The target is a bacterial plasmid stabilization system protein.

Target sequence: MKYTVHIILDAEKDLFEIYDYIKKAGSPQNAKTIFSEIETACRNLSFNPEKGHYPPELQRIDVYDYREIHVKVYRILYEIIRSDVFIHCILDGRRNISEILQRRNLR

Starting minibinder, 92 residues: GEEVEREDGKITITLTSDNGQIVLRIEVVKENDEDDDDKALFSLTAELTRYDKNGNILRVIRFKDKEPITKKEAEELVERFKFYHDLIVNLQ

Here is the predicted structure of the unmutated complex.
């Protein structure tokens, strides 16, 4: 089954903030590499998005609406609704997803 | 190349890679009947389509906002999406 991938503009902003941070830290080639890897991972969620696991901090409170995959230290948070995948956040793996969901009015 | 289409209240910008295989379409739609740039609100959507060598769609990624944005925010997003297209093209 093939899914349509939607990147929410907050997540698009997250991606460019990651790119820009790494570029400004003096590593423009690493910035391009991580951008490409995250973009490819998002794009590939059109196939078998159920392979992503549930974020542990959400599992602890019995919330199973969201899944995540990892690219290096980054977590890509997404939601599967019928044949659509909505990518909501791309964040450093140390950050708490619950806080970001609350701040962005995600449920 | 870049193509720009203008309609009443809607701008469509289409970026196409040299080989035609990576196409980014950006639509900016004015959401309120307001002439003042500081009060005008817009919605932006973007769609990146990848084609194979035979012209078949390989992948479509869509980008959408959750709420209307200002003219300045829309202009900044358009420039960011042009940069996105350049990055994807140059990573091939």
């Amino acid at each position: 089954m093939k899914y349509t991938v939607h990147i929410i503009l907050d997540a698009e902003k997250d991606l460019f903030e990651i790119y820009d941070y790494i570029k400004k830290a003096g590593s423009p080639q690493n910035a391009k590499t991580i951008f490409s890897e995250i973009e490819t991972a998002c794009r590939n969620l059109s196939f078998n998005p159920e392979k992503g696991h549930y974020p542990p901090e959400l599992q602890r409170i019995d919330v199973y609406d969201y899944r995540e995959i990892h690219v290096k230290v980054y977590r890509i948070l997404y939601e599967i609704i019928r044949s659509d995948v909505f990518i909501h956040c791309i964040l450093d793996g140390r950050r708490n997803i619950s806080e970001i969901l609350q701040r962005r009015n995600l449920r | 190349g870049e193509e720009v289409e203008r309609e009443d209240g809607k701008i469509t910008i289409t970026l196409t890679s040299d080989n035609g295989q990576i196409v980014l379409r950006i639509e900016v739609v004015k959401e309120n009947d307001e002439d003042d740039d500081d009060k005008a609100l817009f919605s932006l959507t973007a769609e990146l389509t990848r084609y194979d060598k035979n012209g078949n769609i390989l992948r479509v990624i869509r980008f959408k906002d959750k709420e209307p944005i200002t003219k300045k925010e829309a202009e900044e997003l358009v420039e960011r999406f042009k940069f996105y297209h350049d990055l994807i093209v140059n990573l091939q």

The site on the target combines a strand, running from T4 to I8, with a helical face that carries L9, F16, Y19 and F35 among the charged E12, K32, E39 and R43. The binder meets it mainly with its fifth strand and its first helix. Everything said here about structures and binding comes from computation rather than measurement. Each mutant is built on the best design so far, the incumbent, and judged against it.

Would R to S at position 59, with K to Q at position 64, mature affinity?

Prediction: Yes, by a wide margin. Binder R59 lies near the like charges of target K2 and R43, whereas S59 rests against R43 uncharged. Along the same strand, Q64 keeps the backbone hydrogen bond to target L9 and adds one to I7. Less repulsion and better strand pairing may both contribute. This mutant becomes the incumbent.

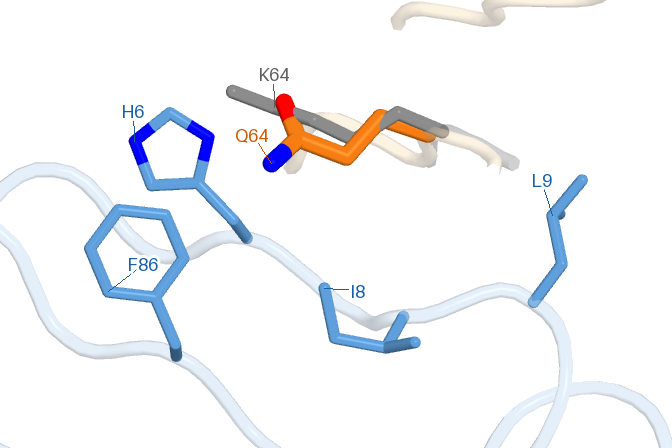
K to Q at position 64, with the old side chain gray, the new one orange, and target H6, I8, L9 and F86 blue. These views use one predicted model apiece and draw its polar contacts as dashes; the text counts only contacts that most of the models share.

Up, down, or flat: binding after R to L at position 62, F to E at position 63 and R to E at position 80?

Prediction: Far down. In the incumbent, R62 pairs with the target strand, F63 lies against target I7 and E12, and R80 forms a salt bridge with that same E12. The mutant cannot be placed reliably, so repulsion between its new glutamates and target E12 is only an inference.

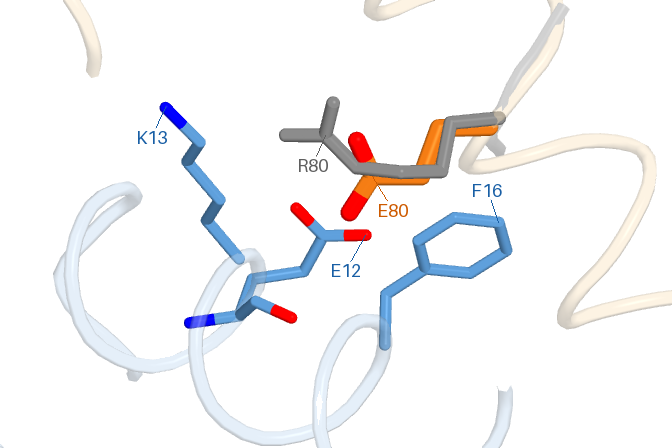
R to E at position 80, overlaid on the incumbent's pose beside target E12, K13 and F16.

Say we engineer in F to N at position 63 and R to E at position 80. Gain, loss, or no real change?

Prediction: A large loss. Again no trustworthy complex emerges, even with binder R62 intact. Removing the strand's aromatic ring while reversing the helix charge that faces target E12 appears sufficient, though we cannot apportion the damage.

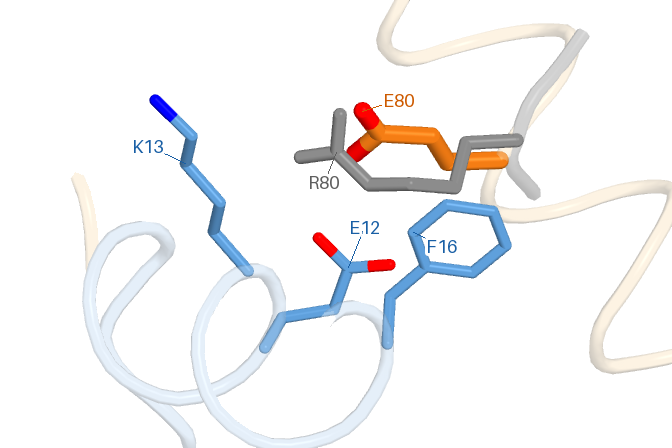
R to E at position 80, with the mutant superimposed on the earlier pose near target E12, K13 and F16.

Is a mutant with R to K at position 80 and I to Q at position 88 likely to gain or lose affinity?

Prediction: Likely to lose a great deal. Binder K80 keeps the positive charge but loses the salt bridge, only grazing target E12 and F16. Farther along the helix, Q88 retains contact with target E39 but gives up F35. Arginine's reach and isoleucine's hydrophobic surface may both matter.

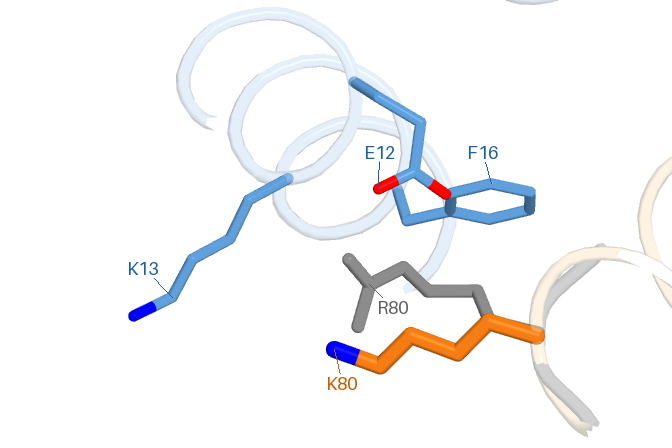
R to K at position 80, shown with target E12, K13 and F16.

Would R to D at position 50, K to Y at position 66 and F to I at position 81 count as affinity maturation?

Prediction: No, they erode affinity severely. Binder R50, on the fourth strand, loses its salt bridge to target E39. The loop's K66 loses its own to target D10, and tyrosine finds no lasting partner. In the helix, I81 merely brushes target E12, where F81 covers both L9 and E12. Any of these losses could contribute.

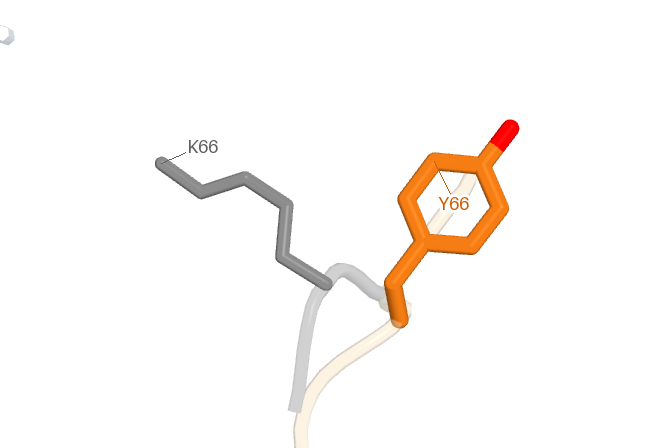
K to Y at position 66, with the old binder overlaid on the new pose and no target residue near enough to draw.

Does binding go up, go down, or stay flat after F to L at position 63?

Prediction: Sharply down. Leucine still touches target I7 but no longer E12, and binder K66 loses its contacts with target I8, D10 and R104. Here a single mutation is responsible, which suggests that this strand position needs the ring's size or shape as well as its hydrophobicity.

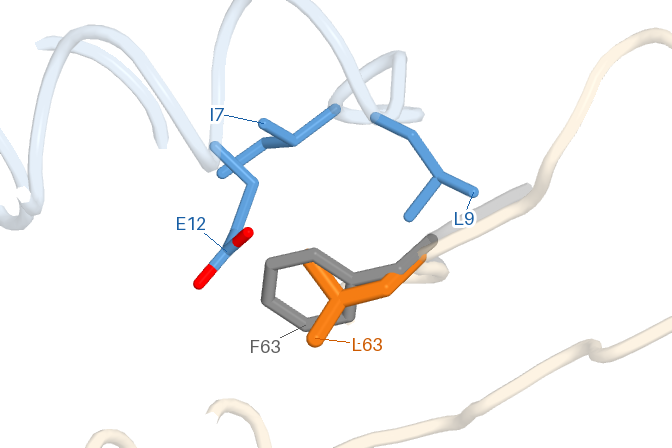
F to L at position 63, beside target I7, L9 and E12.

Suppose we introduce F to I at position 83. Gain, loss, or no real change?

Prediction: Gain. This helix position keeps target F16 and lets go of Y19. Elsewhere, binder L44 reaches target L9, while binder K66 loses its salt bridge. These contacts do not readily explain the improvement. I83 is carried forward.

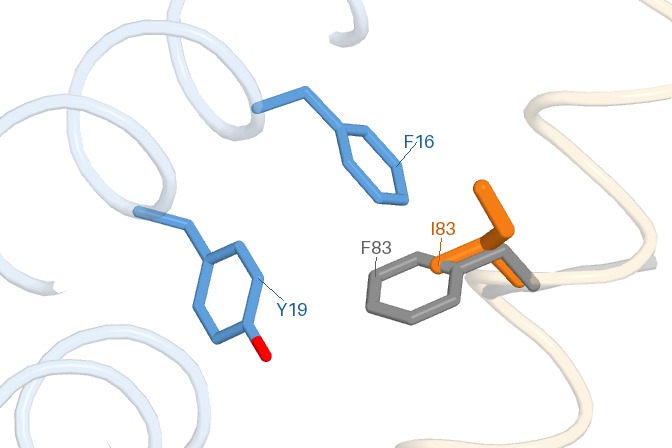
F to I at position 83, beside target F16 and Y19.

Should we expect affinity to rise or fall with R to K at position 80, Y to F at position 84 and I to Y at position 88?

Prediction: Likely to fall steeply. In the incumbent, these helix residues span target E12, K13, F16, F35 and E39. The mutant has no dependable docked arrangement, so we cannot tell whether the shorter cation, the missing hydroxyl or the added bulk is responsible.

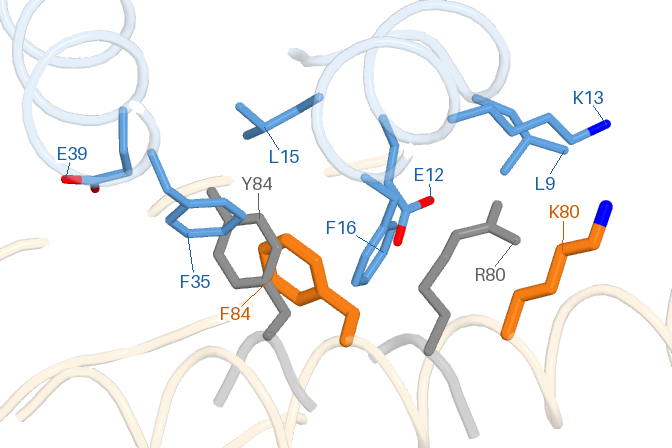
Y to F at position 84 and R to K at position 80, among target residues including E12, F16, F35 and E39.

Would R to K at position 62, with N to S at position 90, be an affinity-maturing change?

Prediction: Yes, it matures affinity. Binder K62 does what arginine does, lying against target T4 and H6 while its backbone pairs with V5 and I7. In the helix, N90 has no steady partner, but S90 hydrogen bonds to target K32, which binder L91 now also touches. The new contacts are a plausible cause, although neither mutation is tested alone. Both join the incumbent.

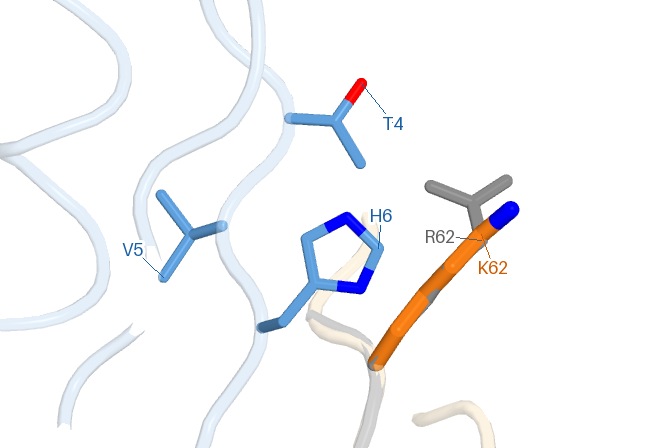
R to K at position 62, alongside target T4, V5 and H6.

Up, down, or flat: binding after R to A at position 50, I to L at position 61 and Y to H at position 84?

Prediction: Down, by a lot. Binder L61 spreads onto target E39 and C42, and binder H84 hydrogen bonds to target E12 and E39. But A50 cannot form the salt bridge to target E39, and binder Q64 and S90 lose their hydrogen bonds to target H6 and K32. New contacts evidently need not repay lost ones.

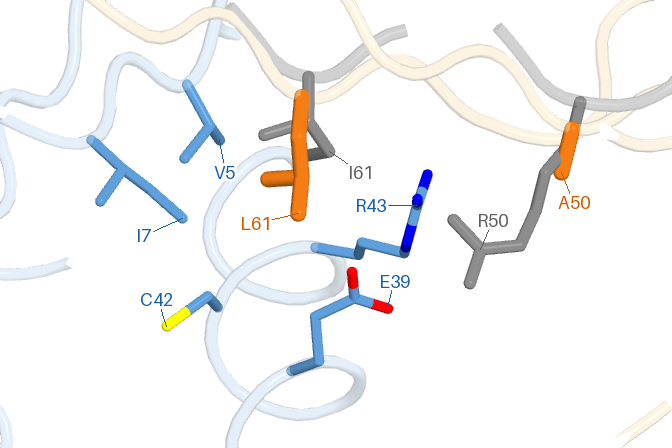
I to L at position 61 and R to A at position 50, with target V5, I7, E39, C42 and R43.

Say we build in Q to I at position 64 and L to I at position 87. Gain, loss, or no real change?

Prediction: No real change. Binder I64 preserves the backbone pairing and trades a hydrogen bond to target H6 for packing against H6, I8 and F86. Binder I87 meets target Y19 and F35, as leucine does. The incumbent stays.

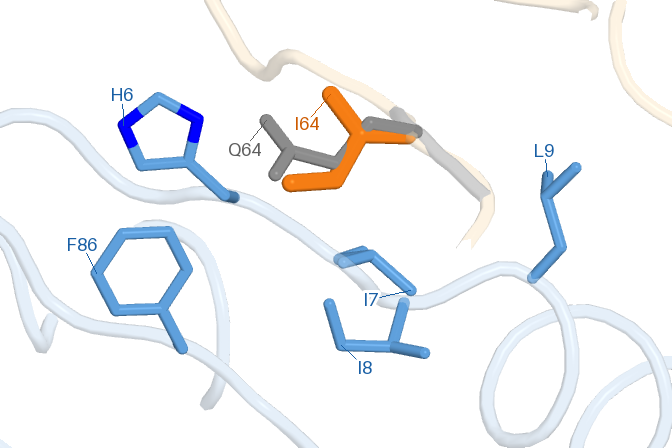
Q to I at position 64, facing target H6, I7, I8, L9 and F86.

Is Q to I at position 64, now with L to F at position 87, likely to gain or lose affinity?

Prediction: Likely to lose heavily. Only position 87 differs from the previous mutant, which implicates phenylalanine. It reaches target F16 as well as Y19 and F35, but binder I88 comes away from target F35, and binder L44 from target L9. Perhaps the ring is too bulky for the helix to sit as before.

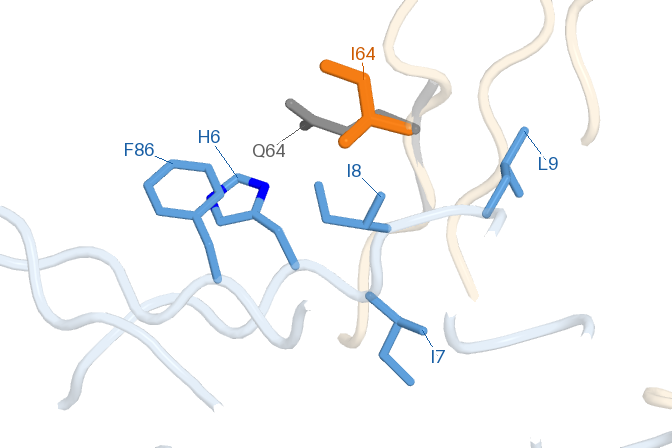
Q to I at position 64, with target H6 through L9 and F86.

Would D to W at position 65, with F to R at position 81, mature affinity?

Prediction: No, it erodes affinity. Binder R81 gains a salt bridge with target E12, but both mutated positions lose touch with target L9. So do binder L44 and the backbone of Q64. An added charge pair seems poor compensation for uncovering that leucine.

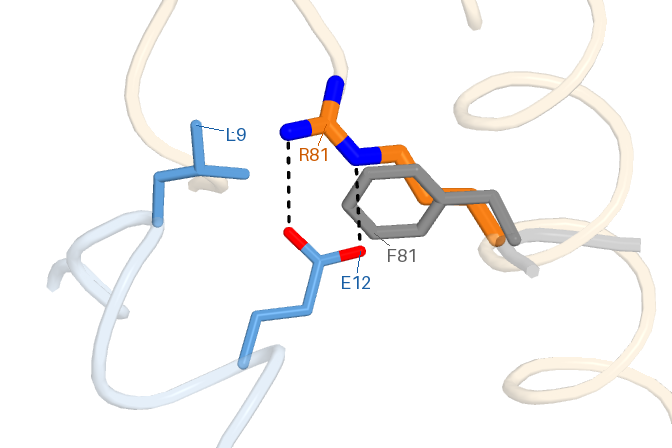
F to R at position 81, next to target L9 and E12.

Up, down, or flat: binding after D to N at position 65?

Prediction: Flat. The similarly shaped asparagine leans on target L9 just as aspartate does, and binder Q64 picks up target I8. The negative charge in this loop appears dispensable. The incumbent is unchanged.

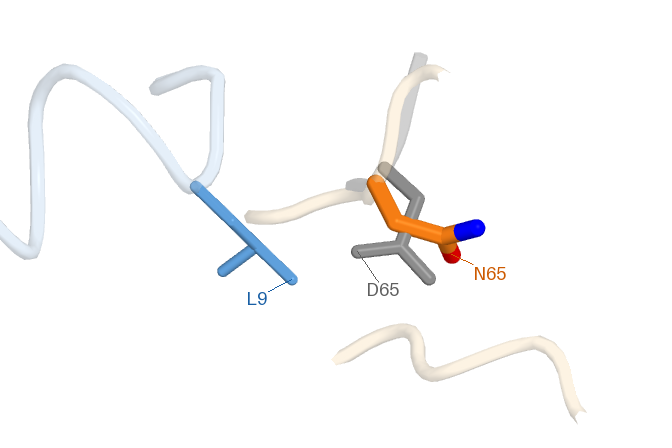
D to N at position 65, next to target L9.

Suppose we make F to K at position 81, Y to E at position 84 and I to N at position 88. Gain, loss, or no real change?

Prediction: A heavy loss. Binder K81 forms a salt bridge with target E12 but abandons L9. Binder E84 brings a like charge close to target E12, and binder N88 scarcely reaches target F35 and E39. This helix face has probably become too polar.

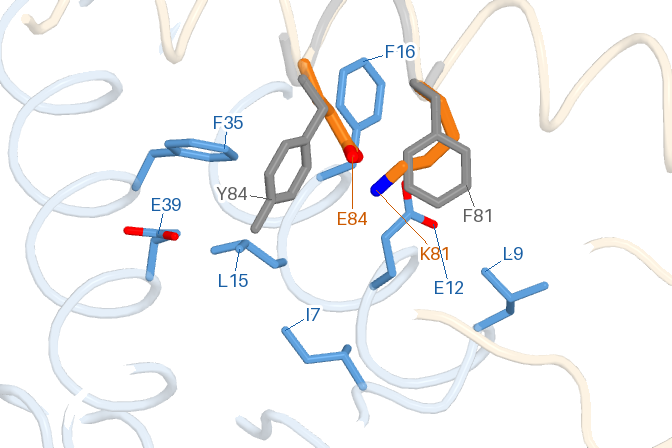
Y to E at position 84 and F to K at position 81, among target residues including L9, E12, F16 and F35.

Are D to N at position 65, L to A at position 77 and I to F at position 83 likely to gain or lose affinity together?

Prediction: Likely to gain. Binder F83 recovers target Y19. Binder N65 and the helix's A77 both remain against target L9, where binder I69 replaces L44, and binder K66 hydrogen bonds to the backbone of target N105. Since N65 alone is neutral and isoleucine earlier outranks phenylalanine at 83, the benefit may lie with A77 or with the combination. All three are carried forward.

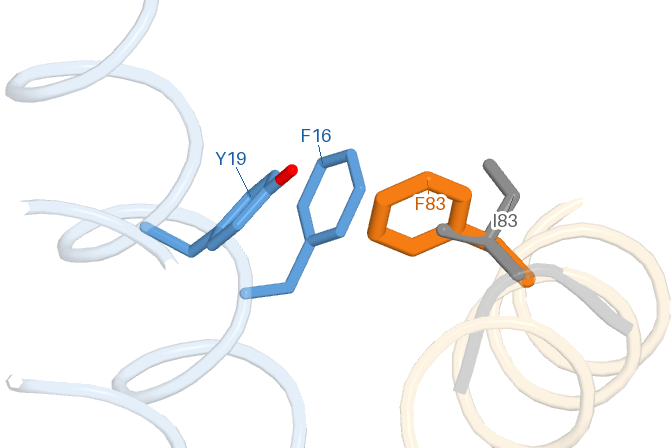
I to F at position 83, beside target F16 and Y19.

Would S to Q at position 59, with F to L at position 63, count as affinity maturation?

Prediction: No, it erodes affinity greatly. Binder Q59 still touches target R43, and L63 this time keeps both target I7 and E12. Binder A77 leaves target L9, while binder Y84 gains hydrogen bonds to target E12. The contacts offer no clear explanation, but the result agrees with that for L63 alone.

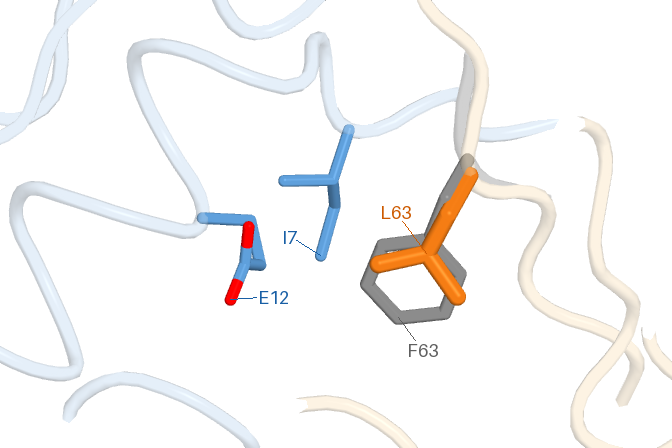
F to L at position 63, shown with target I7 and E12.

Is binding up, down, or flat after F to E at position 63?

Prediction: Far down. Glutamate hydrogen bonds to the backbone of target L9 but surrenders the ring's packing against target I7 and E12. Binder Q64 also loses target H6 and I8, and binder K66 its bond to target N105. A flexible acid seems a poor substitute for an aromatic surface here, and the incumbent stands.

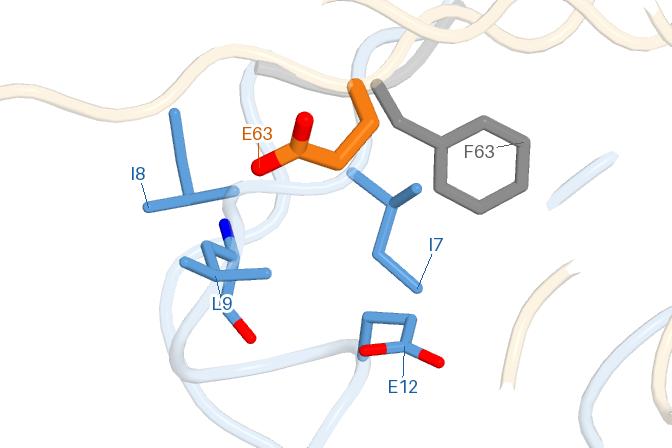
F to E at position 63, with target I7, I8, L9 and E12.

The best design overall carries R to S at position 59, R to K at 62, K to Q at 64, D to N at 65, L to A at 77 and N to S at 90. Its interface is modelled with confidence, and its predicted binding ranks far above that of the start.

Final sequence: GEEVEREDGKITITLTSDNGQIVLRIEVVKENDEDDDDKALFSLTAELTRYDKNGNILSVIKFQNKEPITKKEAEEAVERFKFYHDLIVSLQ

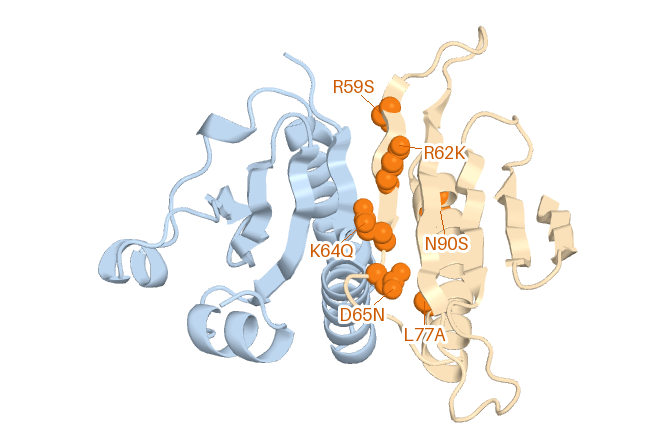
The whole final complex, with the target pale blue, the binder pale orange and the side chains that differ from the start as orange spheres.

What, then, does this target want from a binder? The predictions favor a strand whose backbone at positions 62 and 64 pairs with target V5, I7 and L9. The side chains there have some latitude: arginine or lysine at 62, glutamine or isoleucine at 64. Between them, phenylalanine at 63 outperforms every replacement tried. A small neutral residue at 59 appears to suit the neighborhood of target R43, with binder I61 resting on target I7.

On the binder's helix, the predictions favor F81 against target L9, and Y84, an aliphatic residue at 87 and I88 around target F35. Position 83 takes phenylalanine or isoleucine against target F16, depending on context. The favored polar partners are binder R80 for target E12, binder R50 for target E39 and binder S90 near target K32, although much of this evidence comes from combined mutations. The predictions argue against placing acids near target E12, putting phenylalanine at 87, and trading the helix's hydrophobic face for polar side chains, even when those make new hydrogen bonds or salt bridges.